# Substitutions in a nanobody directed at Drosophila IntS15

The starting design is a nanobody (VHH) modelled against a largely helical surface of Integrator complex subunit 15 (IntS15) from Drosophila melanogaster. All structures and binding effects here are computed predictions, not measurements.

Target sequence: MSMSIDSNKLLLRKGDMKLDNYPTCAVEALTRLETLIASRNKQNMVMQIISEFIFLERTPKDGDVRKSQALPISQMNLFQEFQLIIALIEYFSRPGRDATRNAIFLSLFGSHLTPQRSKLLSRLISTAVSGSVAPLLSSAGTWMQQVGCKTPLSLEVAQNIVSDFISYSRKTPEQLKQLPMVGPHFAANFMVAVADLYLNEQRSPTLNPPPDALLDTITEWMMENPTLCQASQQPLVLPAGAIAMPFTTPLAGLLRWVVLAPLVSNRSAYSNLHLSLLRALQQLVSSGESTALPSQDLMQIVKSLQSYCARLAESKTDPQADAAYQKCMERFAQAVQIALSSNCITNQIQLLCLLESLPPHKLMKIVIEAHKK

Starting nanobody: EVQLVESGGGLVQAGGSLRLFCAASGFTFSSNAMAWLRQAPGKRREWVALIGEGGHTYYAKSVKDRFTISRDNAKNTVSLQMNSLKPEDTAIYFCAKDYIVYFKWLDSWGQGTQVTVSS

The predicted pose of the binder on its target:
């Protein structure tokens, strides 16, 4: 008896919304979600409303494919996608109600998206950057932290921003330069993601440097915004009962860039970025805040240097005579010295053992000896 | 990287016609939707026409039935045939990769092509 009542309510909601009046049905759906999203027992209804009236999806038909495991099929045409982006920009530009706005954003764009929803998410975020839409960027920052900054979806979003604002342009647009001021939480999480895309052997067997304009932009962000790496530490504004996700910071990934850069580049921007990273580390030490650098991230740098040294050995080149290797180790030793002095690194003993395995460097040797025992 | 070069603009009397062209390079043209945008002096940027990968077309109400967007995937070109031109159509016209460029800054894409319609 009670189950038939729930089915009848779902059918009545479908009859109340006019699918043929897009984007009006999507706007009506967003409004109705505001009252439903607070109720934990309405989540299936919320997901059905989002799928049917916002993303215009249908369930796969019966057949050999199991329906419960198949992704919804998008029926949106190009113009409806355009209309949806406009409607979402308008919806998320509204002031106030951060917890509700974040809950709706996370319901629209969870961690497992259809290809269509992933495309729309990337386009929505790029549009918000272009328009300096601070409330939407705040929700996007919360979203990226909740789903994880290094997940495939977050990396796709980061890559699309690089494509839209760096690869498309002869000069870096002002809207991208201002991103740390407009959306600092999103800018910090974007840096975590984009740092993972370049100079990272876990992503590519070749150490591919970032595009020059991206490097210059991130370097200027760090120079002009000394607390930007801390912006990812903002408390998340989530619905009651939600669990805030762990803090992440771009420091380790950007350190990997500046330490490994001499292997592939002579650009002076890496020297400026390195100085900005050392200042950011020193500020964390001076403030007394415990922002741990995961030793696992630093050990990835060691492994990349080991690989380079193995290639030097194959060509019978002494690492101590290799100018690039010596530059990498100088930058790495300077950062490790600051981090060890403040006890900012987790699992220090394991890191020190790996550092000793590298070909000797004068400053690194001093740093290791100062912190052993 | 991405290059979009507009041409075909000029001065025309009201009621006349012009055809705009856009040469595209630096991306897989056939896999991307294309758009025309315009910006009149002192006015906000507005979209004019969209054409999808499969050739479906869409138009702003102000230009519907007067303008025709088309694409040639073999030549990597997008065209905008503009008929029954009005003085209100006077603007700089820009070609764009994807509809998302409706919200992008235009100075990163080139100078566009000027269309001026005299009364």

Numbering runs sequentially along each chain, not by an antibody scheme. The nanobody's A33, W47, L50 and Y58 cover a mostly hydrophobic target patch comprising N77, L78, F79 and F82. In CDR3, D98, Y99 and I100 gather around target R123, F103 lies against target I85, I86 and T127, and K104 pairs with target D164. The nanobody's V2, K97 and W109 meet target Y168.

Each mutant is made from the reference, the best design so far, and compared with it.

## 1. I51V

I51, in CDR2, only grazes target L78. Shortening it to valine is predicted to be neutral, and the starting design remains the reference. Valine is just as peripheral, although the pose shifts and binder Y99 loses its hold on target R123. The missing methyl group seems to matter little overall.

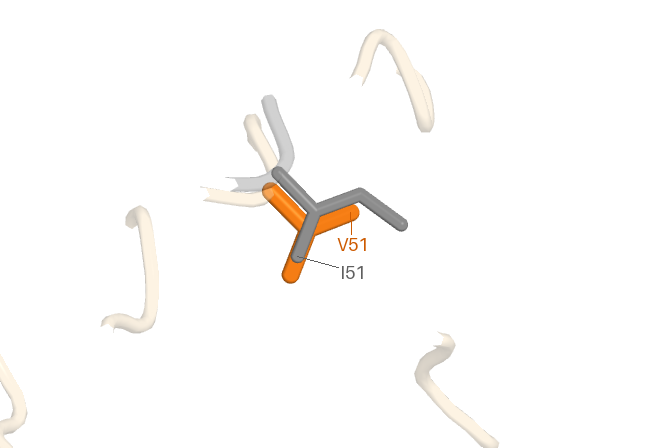
The I51V site, old side chain gray and new orange; target residues, blue in other close-ups, are too distant to be drawn. Each close-up shows one of several predicted models, with close polar atoms joined by dashes; a bond that most other predictions lack is treated as absent in the text.

## 2. I100W+F103M

In CDR3, I100 rests on target R123, and F103 on target I85, I86 and T127. The double substitution is predicted to weaken binding and is dropped. No reliable pose emerges. Tryptophan may be too bulky, or methionine may fill the ring's place poorly, but the effects cannot be separated.

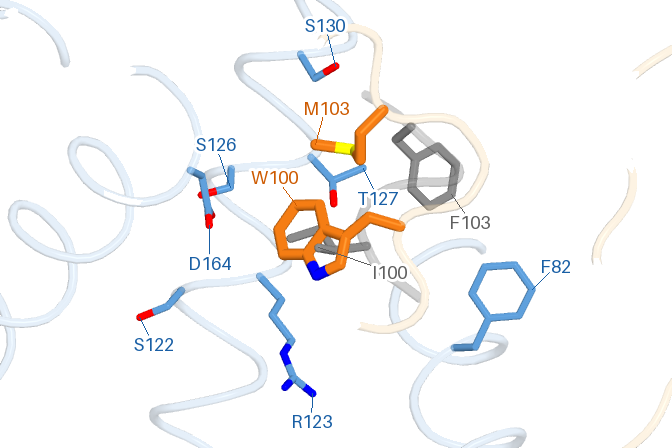
I100W+F103M with target F82, R123, T127 and nearby residues.

## 3. G52S+K104R

G52 in CDR2 brushes target L78, while K104 forms a salt bridge with target D164. The modelled interface improves, and this mutant becomes the reference.

S52 remains marginal to the interface. R104 keeps the salt bridge, adds a hydrogen bond to the D164 backbone and leans on target Y168, which binder K97 no longer touches. Arginine's broad guanidinium group plausibly explains the gain, though a contribution from serine cannot be excluded.

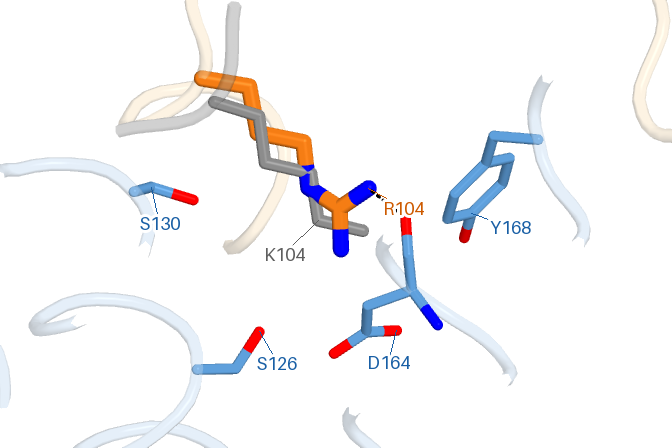
K104R with target S126, S130, D164 and Y168.

## 4. I51W

Tryptophan replaces I51, still at the fringe of target L78. This is expected to hurt badly, so isoleucine stays. The complex cannot be modelled with confidence. Since valine was tolerated, the likely problem is bulk: an indole may disturb the nanobody's own packing beneath CDR2.

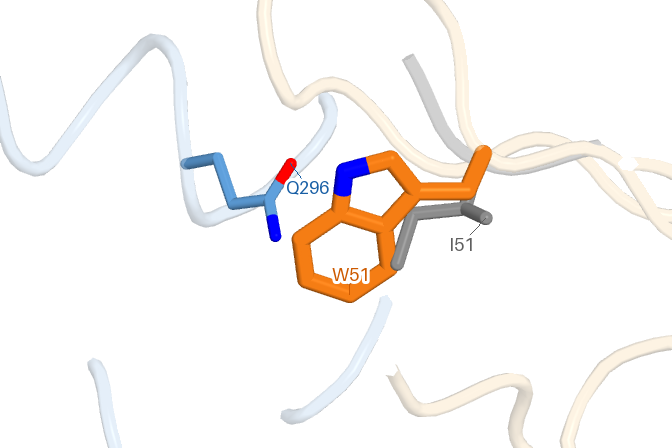
I51W with target Q296, the old binder superimposed on the new pose.

## 5. Y58S+R104K

Y58 in CDR2 lies across target N77 and F79, and R104 engages target D164 and Y168. With serine and lysine in their places, the mutant ranks far lower and is discarded. Its placement is too uncertain to assign contacts. Lysine supported a pose in the starting design, which casts suspicion on losing the tyrosine ring, but this pair does not isolate that effect.

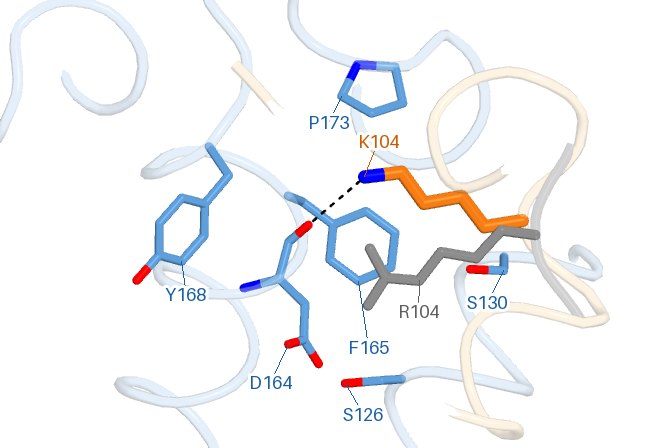
R104K with target D164, F165, Y168 and their neighbours.

## 6. S52E

Glutamate replaces S52, which makes only glancing contact with target L78. The substitution is predicted to be strongly deleterious, and serine is retained. There is no dependable pose to inspect. Glycine and serine both fit here, so a longer, charged side chain may be hard to accommodate beside the target's leucine.

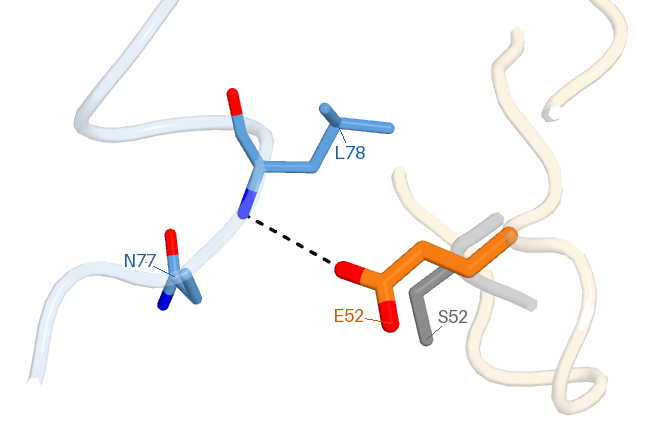
S52E with target N77 and L78.

## 7. I100E

This substitution puts an acid where I100 lies against target R123. It is predicted to weaken binding greatly, leaving the reference unchanged. Although a salt bridge might seem possible, no convincing pose results. Binder D98 already pairs with that arginine, and position 100 probably serves to cover it with nonpolar surface.

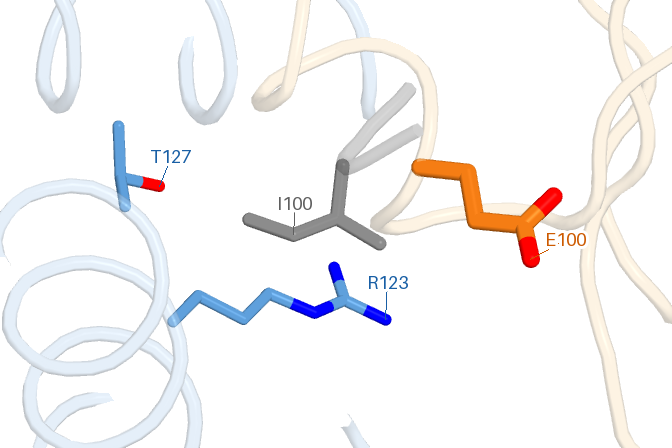
I100E with target R123 and T127.

## 8. I100F

The same isoleucine, in contact with target R123, now becomes phenylalanine. This is expected to help, and F100 is carried forward. Its partner is still R123, so the benefit presumably lies in the quality of the contact, as a flat ring can cover more of an arginine. Tryptophan's earlier result may reflect its greater size or the accompanying F103M.

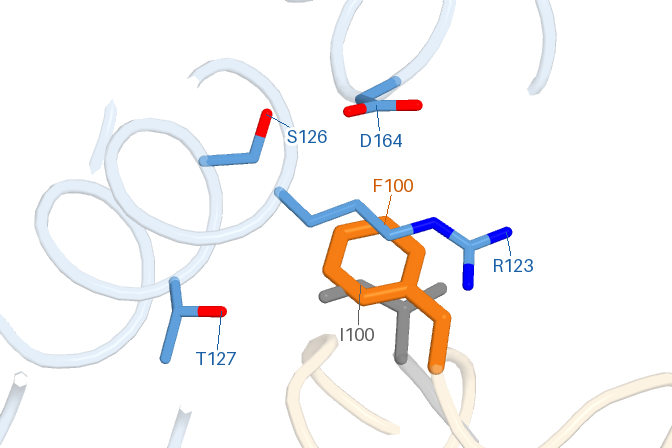
I100F with target R123, S126, T127 and D164.

## 9. V101S

V101 sits in CDR3 without any persistent target contact. Serine here ranks about the same and is not adopted. It too stays clear of the target, while its neighbours trade contacts: binder F103 reaches target I89, and R104 exchanges its hydrogen bond to the target's D164 backbone for one to Y168. Such gains and losses apparently cancel.

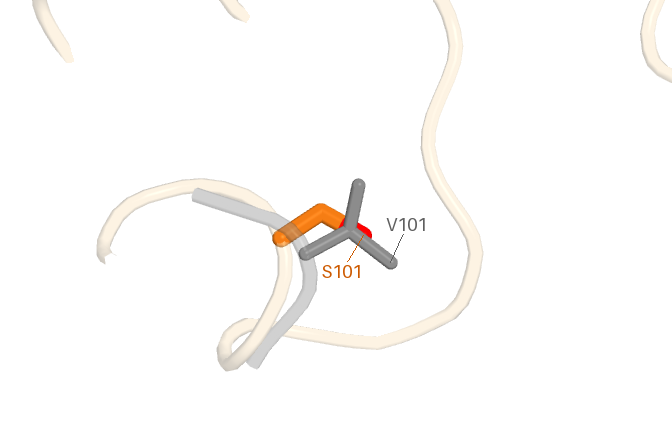
V101S, with no target residue near enough to be drawn.

## 10. Y58W

A larger aromatic replaces Y58 over target N77 and F79. Predicted binding is essentially unchanged, so the reference keeps tyrosine. Tryptophan preserves those contacts and reaches target L78, while binder R104 loses some of its contact with target D164. Either ring seems adequate for this patch.

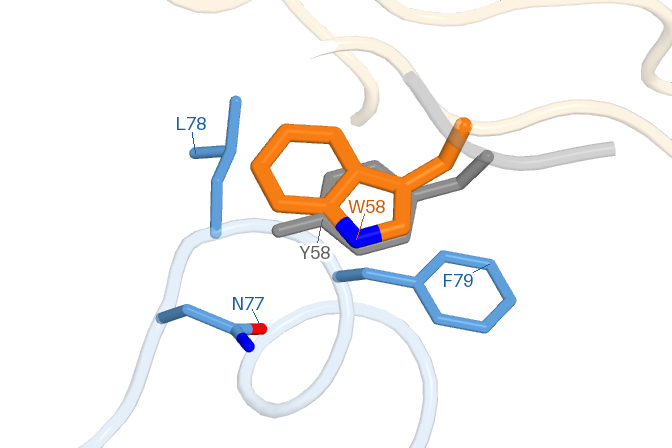
Y58W with target N77, L78 and F79.

## 11. V101E

Glutamate replaces V101, which has no lasting partner on the target. The substitution is predicted to strengthen binding and joins the reference.

E101 finds no steady partner either, and binder R104 loses its packing against target D164 while keeping the salt bridge. These contacts do not explain the gain. Because serine was neutral, the charge may matter, perhaps through longer-range electrostatics or the loop's conformation.

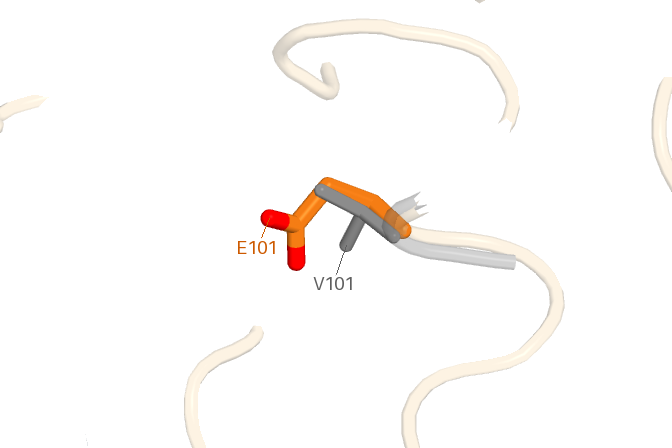
V101E, with no target residue within drawing distance.

## 12. F100R

Arginine takes the place of F100 against target R123. The modelled interface deteriorates sharply, and phenylalanine stays. No trustworthy pose remains. Repulsion between the arginines is plausible, but glutamate also fared badly, suggesting that this site disfavors either charge.

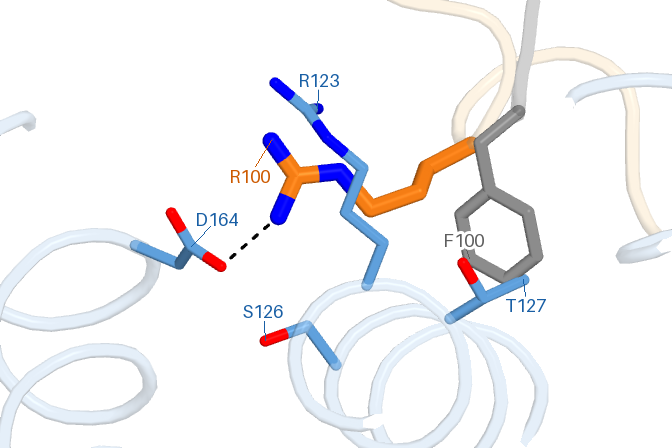
F100R with target R123, S126, T127 and D164, the old binder overlaid on the new pose.

## 13. Y58L

Y58, covering target N77 and F79, becomes an aliphatic leucine. The mutant ranks much lower and is set aside. It cannot be placed reliably on the target. Taken with the tolerated tryptophan and the unfavorable serine-containing pair, this suggests that the position needs an aromatic ring's reach and flat face, beyond simple hydrophobicity.

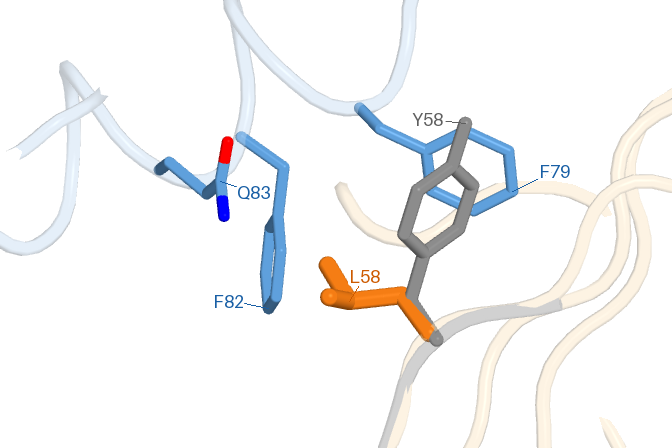
Y58L with target F79, F82 and Q83, the old binder superimposed on the new pose.

## 14. Y99W+L106R

In CDR3, Y99 nestles among target L78, E81, F82, I85 and R123, hydrogen bonding to E81 and R123, whereas L106 has no consistent target contact. Together the substitutions are predicted to be highly deleterious, and neither is kept.

W99 touches the same residues but lacks the hydrogen bonds, and R106 finds no stable partner. Binder W47 also loses target F82, and binder F103 loses target I86. Removing the tyrosine hydroxyl is a likely cause, although R106 could also unsettle the loop.

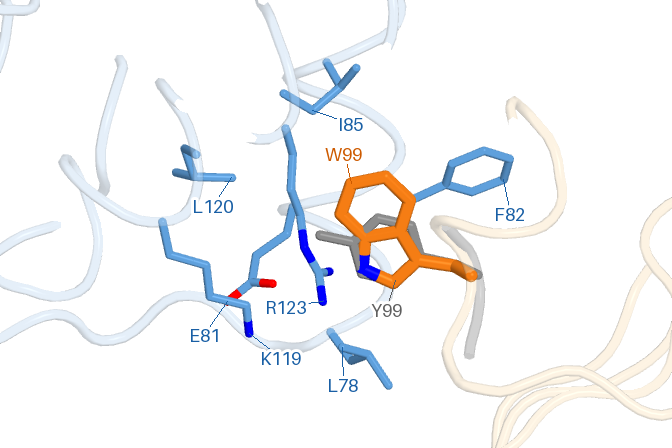
Y99W with target L78, E81, F82, I85, R123 and adjacent residues.

## The best design and what the target favors

Mutant 11 is the best overall, carrying G52S+I100F+V101E+K104R. It ranks far higher than the starting design, and its interface is predicted with confidence.

Final nanobody: EVQLVESGGGLVQAGGSLRLFCAASGFTFSSNAMAWLRQAPGKRREWVALISEGGHTYYAKSVKDRFTISRDNAKNTVSLQMNSLKPEDTAIYFCAKDYFEYFRWLDSWGQGTQVTVSS

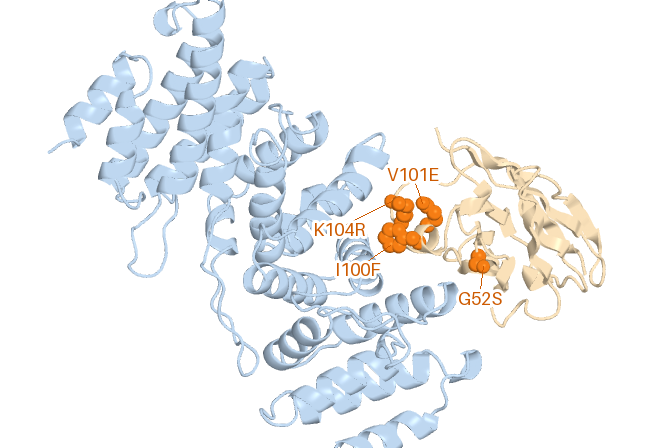
The whole final complex, target pale blue and binder pale orange, with side chains that differ from the start as orange spheres.

The predictions favor hydrophobic cover for target L78, F79 and F82, supplied by binder A33, W47, L50, Y102 and an aromatic residue at 58. Binder F103 extends that cover to target I85, I86 and T127.

Around target R123, they favor the D98 salt bridge, phenylalanine at 100 and a hydrogen-bonding tyrosine at 99 that also engages target E81. Arginine at 104, introduced alongside S52, suits target D164. Glutamate is preferred at 101 despite having no steady contact.

The models argue against either charge at 100, a non-aromatic residue at 58, a bulky ring at 51 and glutamate at 52. Replacing Y99 or F103 also looks risky, though that evidence comes only from double substitutions.